Side-chain replacements in a minibinder against methylated-DNA--protein-cysteine methyltransferase

The target is methylated-DNA--protein-cysteine methyltransferase from Actinomycetes.

Target sequence: MSHLLERPEPSDPARPGRTVRHAVFGSPVGDLTAIGGADGLRALYFDAHKRRPTGATFGERDDDAFEEVRVQVGEYFAGTRRAFDLELAPVGDGFQTKVWALLAQIPYGETRSYGDLALALGDRNLARAVGSANGQNPLSIVVPCHRVIGADGSLTGYAGGIERKQFLLALEESDETRAGRLF

Starting binder sequence: SIEYTEEMIDEFFSSEDTGFMISYYLFRATLPLELYKRFRIAMGNYFSGKISEEEFKEKMREILKEANQQ

Structure prediction before any mutation:
């Protein structure tokens, strides 16, 4: 079960429990990099991820440490998993954390506008700030920032690029909607 | 009409980042629903490590052969 509303206290870098590791595994949308430690998964990045942290703290590579992530992501792409059951430990400020918690509530196959999320936070004028926080989501796919689109249906931006956003949305589309499509 | 070929399978394993996605969209748009579902399961099983590349290619050949017969 995802625990996006709980954020570990910021860790002292000198403490051993804050050691992270990473794994790289393939997916239909290119390689994914999982980063995490004892507290859970901290990030899942696309290969060409916008705002991907440069090199600093991915830790040692250990592909066996993230097998549960790889399996669940594979099930998601297979269409046999619609929700993730992973321990999550994203790091962000209070506003980011609130936005990411709202993202986690968007059901598989549904979308919300930036304005919808801003209104849920109590102020429709927050839509631009919501977009910024959405784009800074460190947990691609697992926290579904791809499900947030413009009010007119435009995809606008996405940390993994518009092509990957389109792919994920198409993947989540219902059989009925797909069957009615010409292309 | 569409004739599915071995070259279309080879395209899935292109070295370019977007090559797989382009081939996916072709199959999503053109395969009958049941064959698309089988393709998607094979795809997810391959990337999760449940089947090998060779097994995935064989499943794709079976799917595309059925599609060519419809």
């Amino acid at each position: 079960m995802s625990h996006l509303l709980e954020r570990p206290e910021p860790s002292d870098p000198a403490r051993p429990g804050r050691t992270v590791r990473h794994a790289v595994f393939g997916s239909p949308v290119g390689d994914l990099t999982a980063i995490g430690g004892a507290d859970g998964l901290r990030a899942l990045y696309f290969d060409a991820h916008k705002r991907r942290p440069t090199g600093a703290t991915f830790g040692e590579r250990d592909d066996d440490a993230f097998e549960e992530v790889r399996v669940q992501v594979g099930e998601y792409f297979a269409g046999t998993r619609r929700a993730f059951d992973l321990e999550l430990a994203p790091v962000g400020d209070g506003f980011q954390t609130k936005v990411w918690a709202l993202l986690a509530q968007i059901p598989y196959g549904e979308t919300r506008s930036y304005g919808d999320l801003a209104l849920a936070l109590g102020d429709r004028n927050l839509a631009r700030a919501v977009g910024s926080a959405n784009g800074q989501n460190p947990l691609s796919i697992v926290v579904p920032c791809h499900r947030v689109i413009g009010a007119d249906g435009s995809l606008t931006g996405y940390a993994g690029g518009i092509e990957r956003k389109q792919f994920l949305l198409a993947l989540e589309e219902s059989d009925e909607t797909r069957a009615g499509r010409l292309f | 009409s569409i004739e599915y070929t071995e070259e279309m399978i080879d395209e899935f394993f292109s070295s370019e980042d977007t090559g797989f996605m382009i081939s996916y969209y072709l199959f999503r748009a053109t395969l009958p629903l049941e064959l698309y579902k089988r393709f998607r399961i094979a795809m997810g099983n391959y990337f999760s490590g449940k089947i090998s590349e060779e097994e995935f290619k064989e499943k794709m050949r079976e799917i595309l052969k059925e599609a060519n017969q419809q």

All structures here are computed, and every statement about binding rests on a prediction for the interface rather than a measurement.

The first design, p.Ile41Leu/p.Gly44Leu, scores far below the starting sequence. Both positions lie in binder helix 3, where Ile41 grazes target Ala78 and Gly44 sits lightly against target Gly74, Phe77 and Ala78. The variant cannot be placed reliably on the target. Leucine may not fit where glycine allows a close approach, but the two replacements are not tested separately. The start remains the parent sequence, meaning the best so far, on which each new design is built.

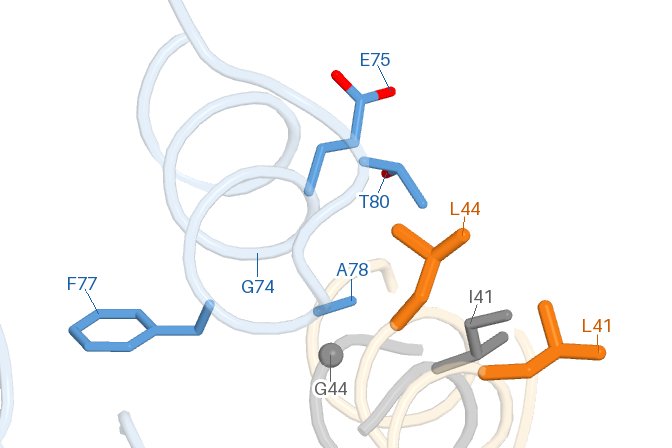
The p.Ile41Leu/p.Gly44Leu sites near target Gly74, Phe77 and Ala78, with old side chains gray, new ones orange and target residues blue. The close-ups each come from a single predicted structure, whose polar contacts are dashed; the discussion ignores those that don't recur across predictions.

The calculation strongly disfavors p.Lys37Ile. Lys37, in binder helix 3, forms a salt bridge with target Asp175, which the uncharged isoleucine only brushes. Binder Arg40 also shifts, trading hydrogen bonds to the backbone of target Phe77 and Leu171 for one to that of Ala78. Loss of the charge pair is the likely cost, and lysine stays.

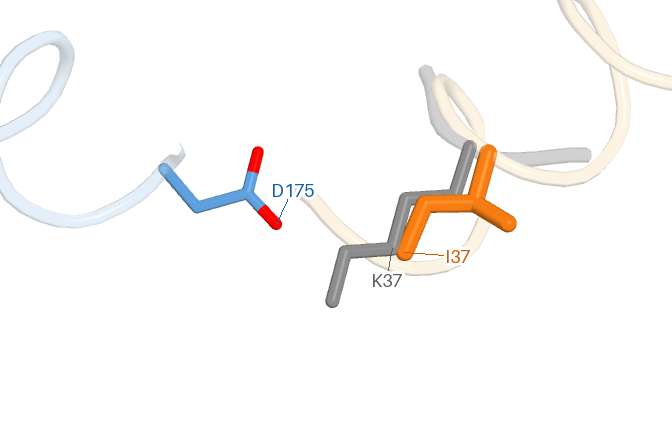
The p.Lys37Ile replacement beside target Asp175.

With p.Tyr24Met/p.Arg40Asn, the design scores far below the parent sequence. Tyr24, in binder helix 2, rests against target Phe167 and Leu171, whereas methionine reaches only Phe167. Binder Arg40 hydrogen-bonds to target Tyr108 and to the backbone of Tyr76, Phe77 and Leu171, while asparagine merely lies against target Ala78. Arginine's length and several hydrogen-bond donors suit a cluster of backbone carbonyls, so its loss plausibly matters, although either replacement could be responsible. Neither is kept.

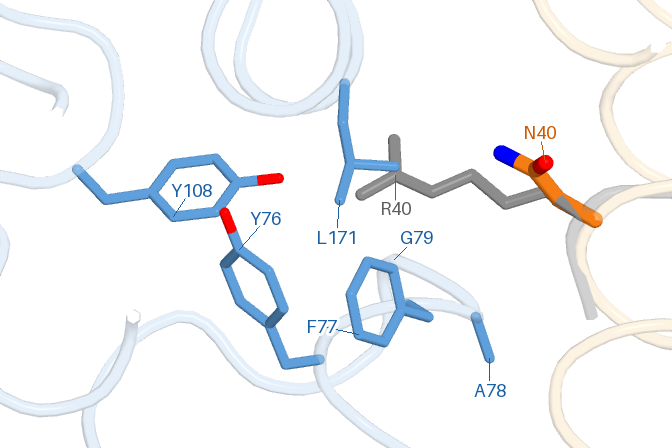
The p.Arg40Asn replacement among target Tyr76, Phe77, Tyr108 and Leu171.

The design p.Met43Val scores about level with the parent sequence. From binder helix 3, methionine touches target Pro28 and Phe77, and the shorter valine retains only Pro28. Binder Arg40 again loses its bonds to the backbone of target Phe77 and Leu171, here without evident cost, which supports the salt bridge explanation for p.Lys37Ile. A tie does not displace the parent sequence, so Met43 remains.

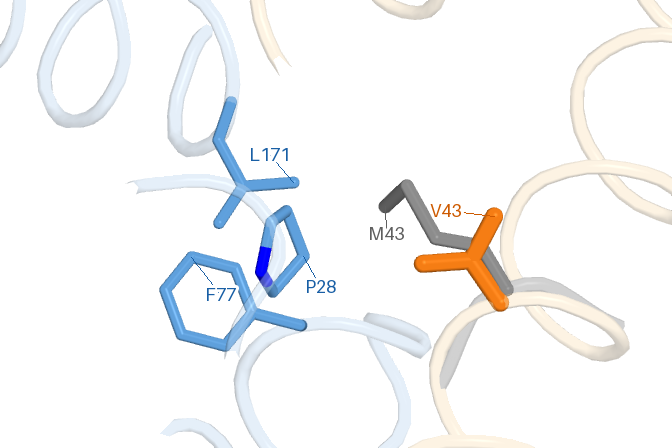
The p.Met43Val replacement with target Pro28, Phe77 and Leu171.

The pair p.Tyr36Phe/p.Leu64Phe is favored by the calculation. Tyr36, in binder helix 3, leans on target Arg178, but phenylalanine there makes no lasting contact with the target, and neither does either residue at position 64 in helix 4. Elsewhere, binder Ser48 gains contact with target Val71, and binder Arg28 stops packing against target Ala170. These shifts do not clearly explain the gain, which might arise from packing within the binder. Both replacements enter the parent sequence.

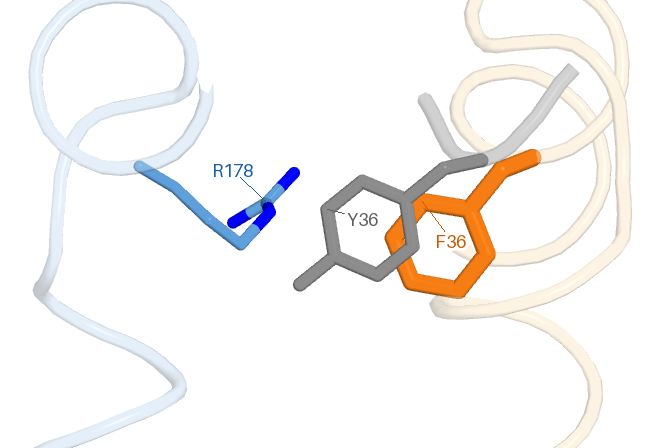
The p.Tyr36Phe replacement near target Arg178.

Introducing p.Arg28His/p.Leu33Phe gives a design that scores far below this new parent sequence. Locally the changes look harmless. In binder helix 2, Arg28 lies against target Arg178 despite their like charges, and histidine keeps that contact while forming a hydrogen bond. In helix 3, Phe33 settles against target Asp175, which leucine only skims. However, binder Lys37 loses its salt bridge to that same aspartate. This may account for the drop, though neither replacement can be singled out, and both are discarded.

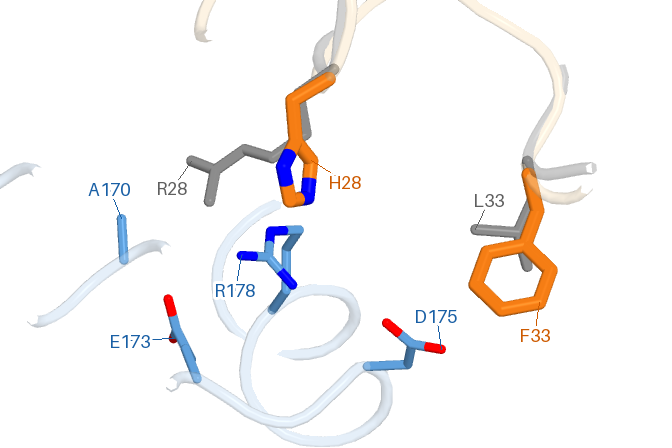
The p.Arg28His/p.Leu33Phe sites with target Ala170, Glu173, Asp175 and Arg178.

The calculation neither favors nor disfavors p.Asp17Leu. In the parent sequence, this binder loop aspartate touches target Val29 and Gly30 and forms a salt bridge with Arg164. Leucine gives up the charge pair but lies against target Val29 and Arg164, so nonpolar contact may compensate, or the bridge may simply contribute little. Asp17 is retained.

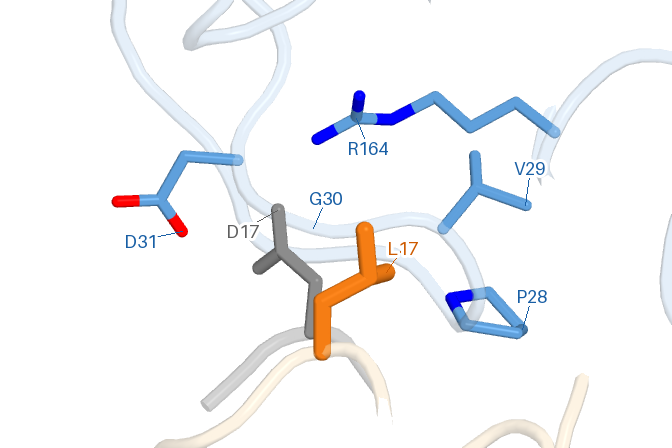
The p.Asp17Leu replacement beside target Val29, Gly30 and Arg164.

The combination p.Arg40Tyr/p.Phe47Tyr is heavily disfavored. In binder helix 3, Arg40 bonds to the backbone of target Phe77 and Leu171, and Phe47 covers target Gly26, Ser27 and Pro28. No trustworthy arrangement emerges for the variant, so its contacts are unknown. Tyrosine cannot reproduce arginine's spread of donors, and an added hydroxyl at position 47 may be hard to accommodate. Either could explain the result, and the parent sequence stands.

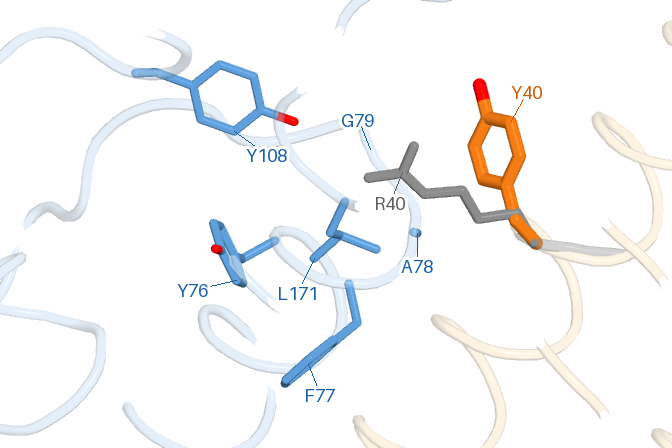
The p.Arg40Tyr replacement, overlaid on the earlier design's pose, with target Phe77, Tyr108 and Leu171.

With p.Met21Trp, the design scores far below the parent sequence. Methionine, in binder helix 2, nestles among target Val29, Glu163, Arg164 and Phe167. Tryptophan touches the same residues, but nearby binder Tyr24 loses contact with target Leu171. The rigid, bulky ring probably fits less well than a flexible chain and disturbs its neighbor, so touching the same residues need not mean an equal fit. Met21 stays.

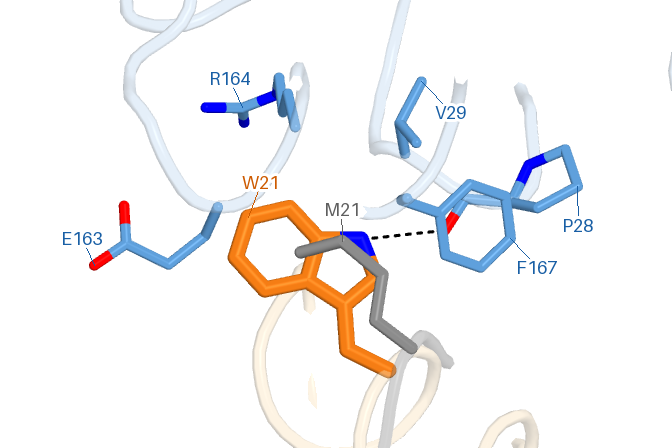
The p.Met21Trp replacement among target Val29, Glu163, Arg164 and Phe167.

The design p.Ser48Gly scores above the parent sequence. Ser48, in binder helix 3, hydrogen-bonds through its backbone to target Arg70 and sits against Val71 and Gly74, all of which glycine only grazes. Reduced contact does not itself explain a gain. Removing the side chain may ease crowding against the target helix or let the binder backbone relax. Gly48 is carried forward.

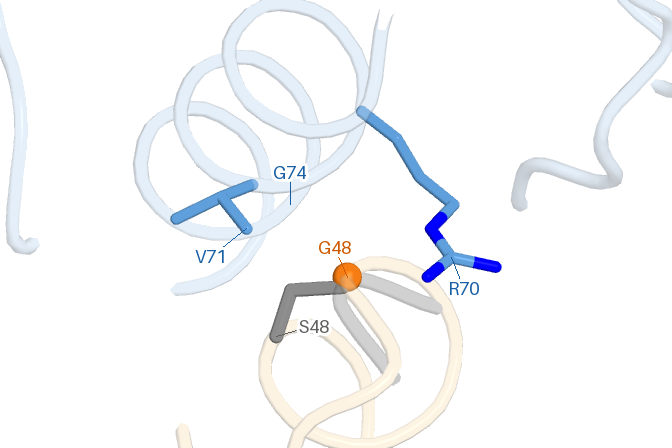
The p.Ser48Gly replacement facing target Arg70, Val71 and Gly74.

Reversing a charge with p.Asp17Lys leaves the design roughly tied with the parent sequence. The binder's aspartate pairs with target Arg164 but also lies near the negative target Asp47, while lysine just touches target Gly30. Since acidic, nonpolar and basic residues fare alike, this loop position appears to contribute little to predicted binding. The replacement is not adopted.

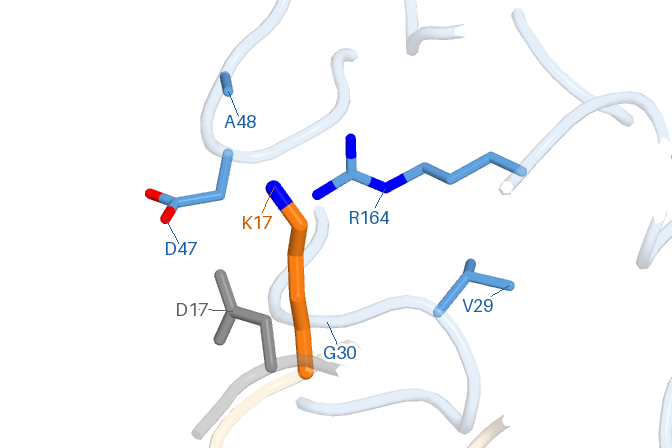
The p.Asp17Lys replacement with target Gly30, Asp47 and Arg164.

For p.Lys57Arg, the calculation shows no real preference. Neither side chain, in binder helix 4, holds a contact with the target, and both are positively charged, so the interface presumably notices little. Lys57 remains.

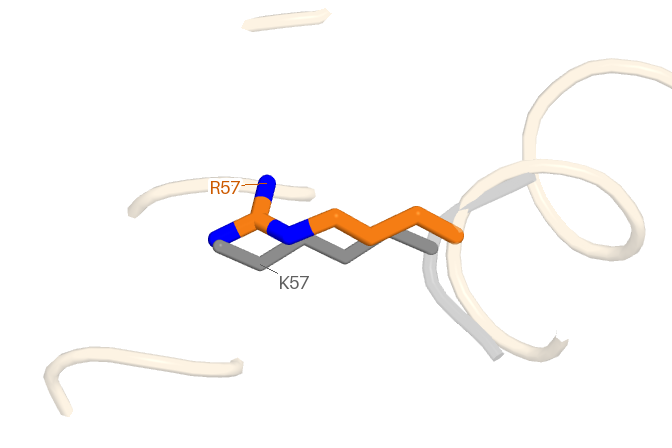
The p.Lys57Arg replacement, with no target residue near enough to draw.

The replacement p.Phe47Asn is strongly disfavored by the calculation. The binder's phenylalanine ring spans target Gly26, Ser27 and Pro28. Asparagine keeps the latter two contacts and bonds through its backbone to target Arg70, but it leaves Gly26, and binder Arg40 loses its bond to target Tyr108. A surface of backbone and proline seems to need a broad nonpolar face that a small amide cannot supply. Phe47 is kept.

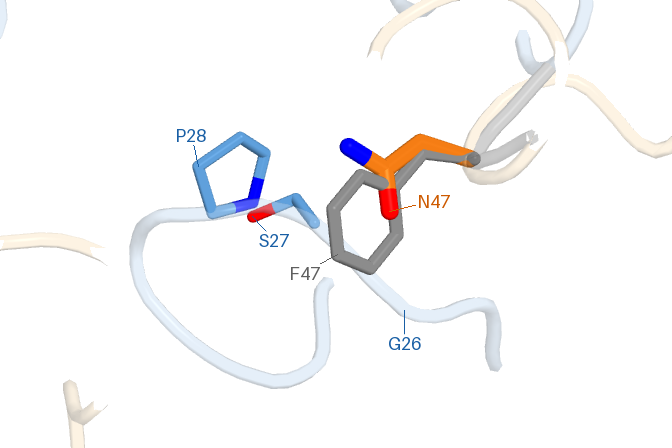
The p.Phe47Asn replacement over target Gly26, Ser27 and Pro28.

With p.Phe20Ala, the design scores above the parent sequence. In binder helix 2, alanine still touches target Pro28, as phenylalanine does, while binder Met21 loses contact with target Glu163. The contacts offer no clear cause, but the ring is apparently dispensable, and a methyl group may let the helix sit more comfortably. Ala20 joins the parent sequence.

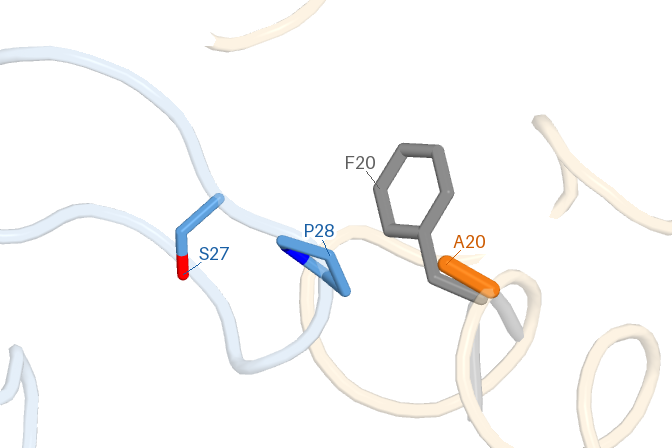
The p.Phe20Ala replacement beside target Ser27 and Pro28.

The design p.Glu16Met scores on a par with the parent sequence. This binder loop glutamate only skims target Gly30, and methionine finds no stable partner, so there seems little to gain or lose. Glu16 stays.

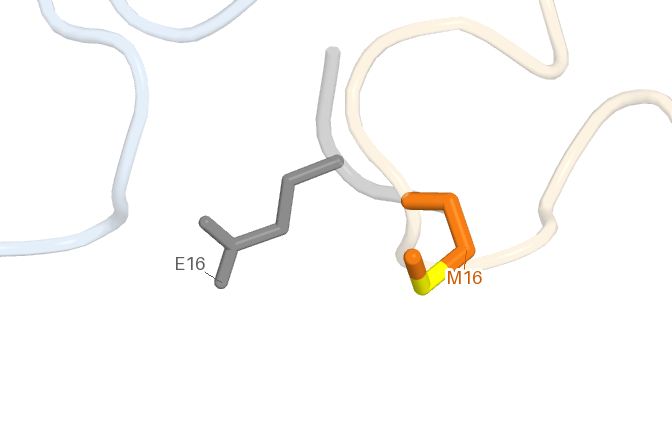
The p.Glu16Met replacement, with the old binder overlaid on the new pose and no target residue near enough to draw.

The best design overall carries p.Phe20Ala/p.Tyr36Phe/p.Ser48Gly/p.Leu64Phe. It scores far above the start, and its interface is predicted with confidence.

Final binder sequence: SIEYTEEMIDEFFSSEDTGAMISYYLFRATLPLELFKRFRIAMGNYFGGKISEEEFKEKMREIFKEANQQ

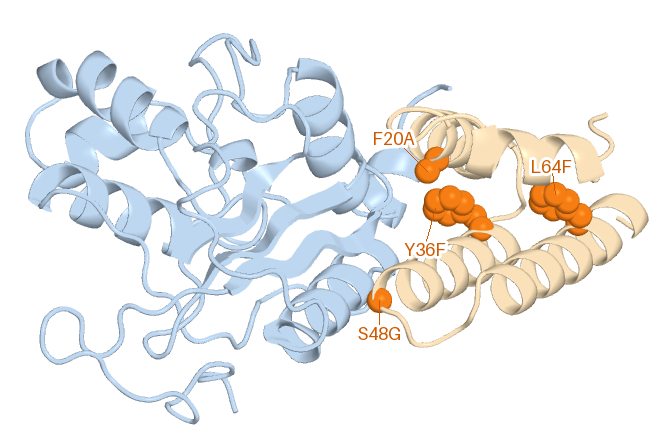
The whole final complex, with the target pale blue, the binder pale orange and side chains that differ from the start as orange spheres.

For this target, the predictions favor an interface carried by binder helices 2 and 3. Single replacements give the clearest support to a positive Lys37 opposite target Asp175, an aromatic Phe47 over target Gly26 to Pro28, and a flexible nonpolar Met21 between target Val29 and Phe167. Paired replacements suggest, less firmly, keeping binder Arg40 for hydrogen bonds to the target backbone, Tyr24 against target Phe167 and Leu171, and Arg28, which pairs with target Glu173 in the final model.

The predictions also favor small residues at binder positions 20 and 48, and Phe36 with Phe64 as a pair, while positions 16, 17, 43 and 57 tolerate the replacements tried. They argue against removing the charge at binder position 37, putting a small polar residue at 47, and adding bulk at 21 or, more tentatively, at Gly44.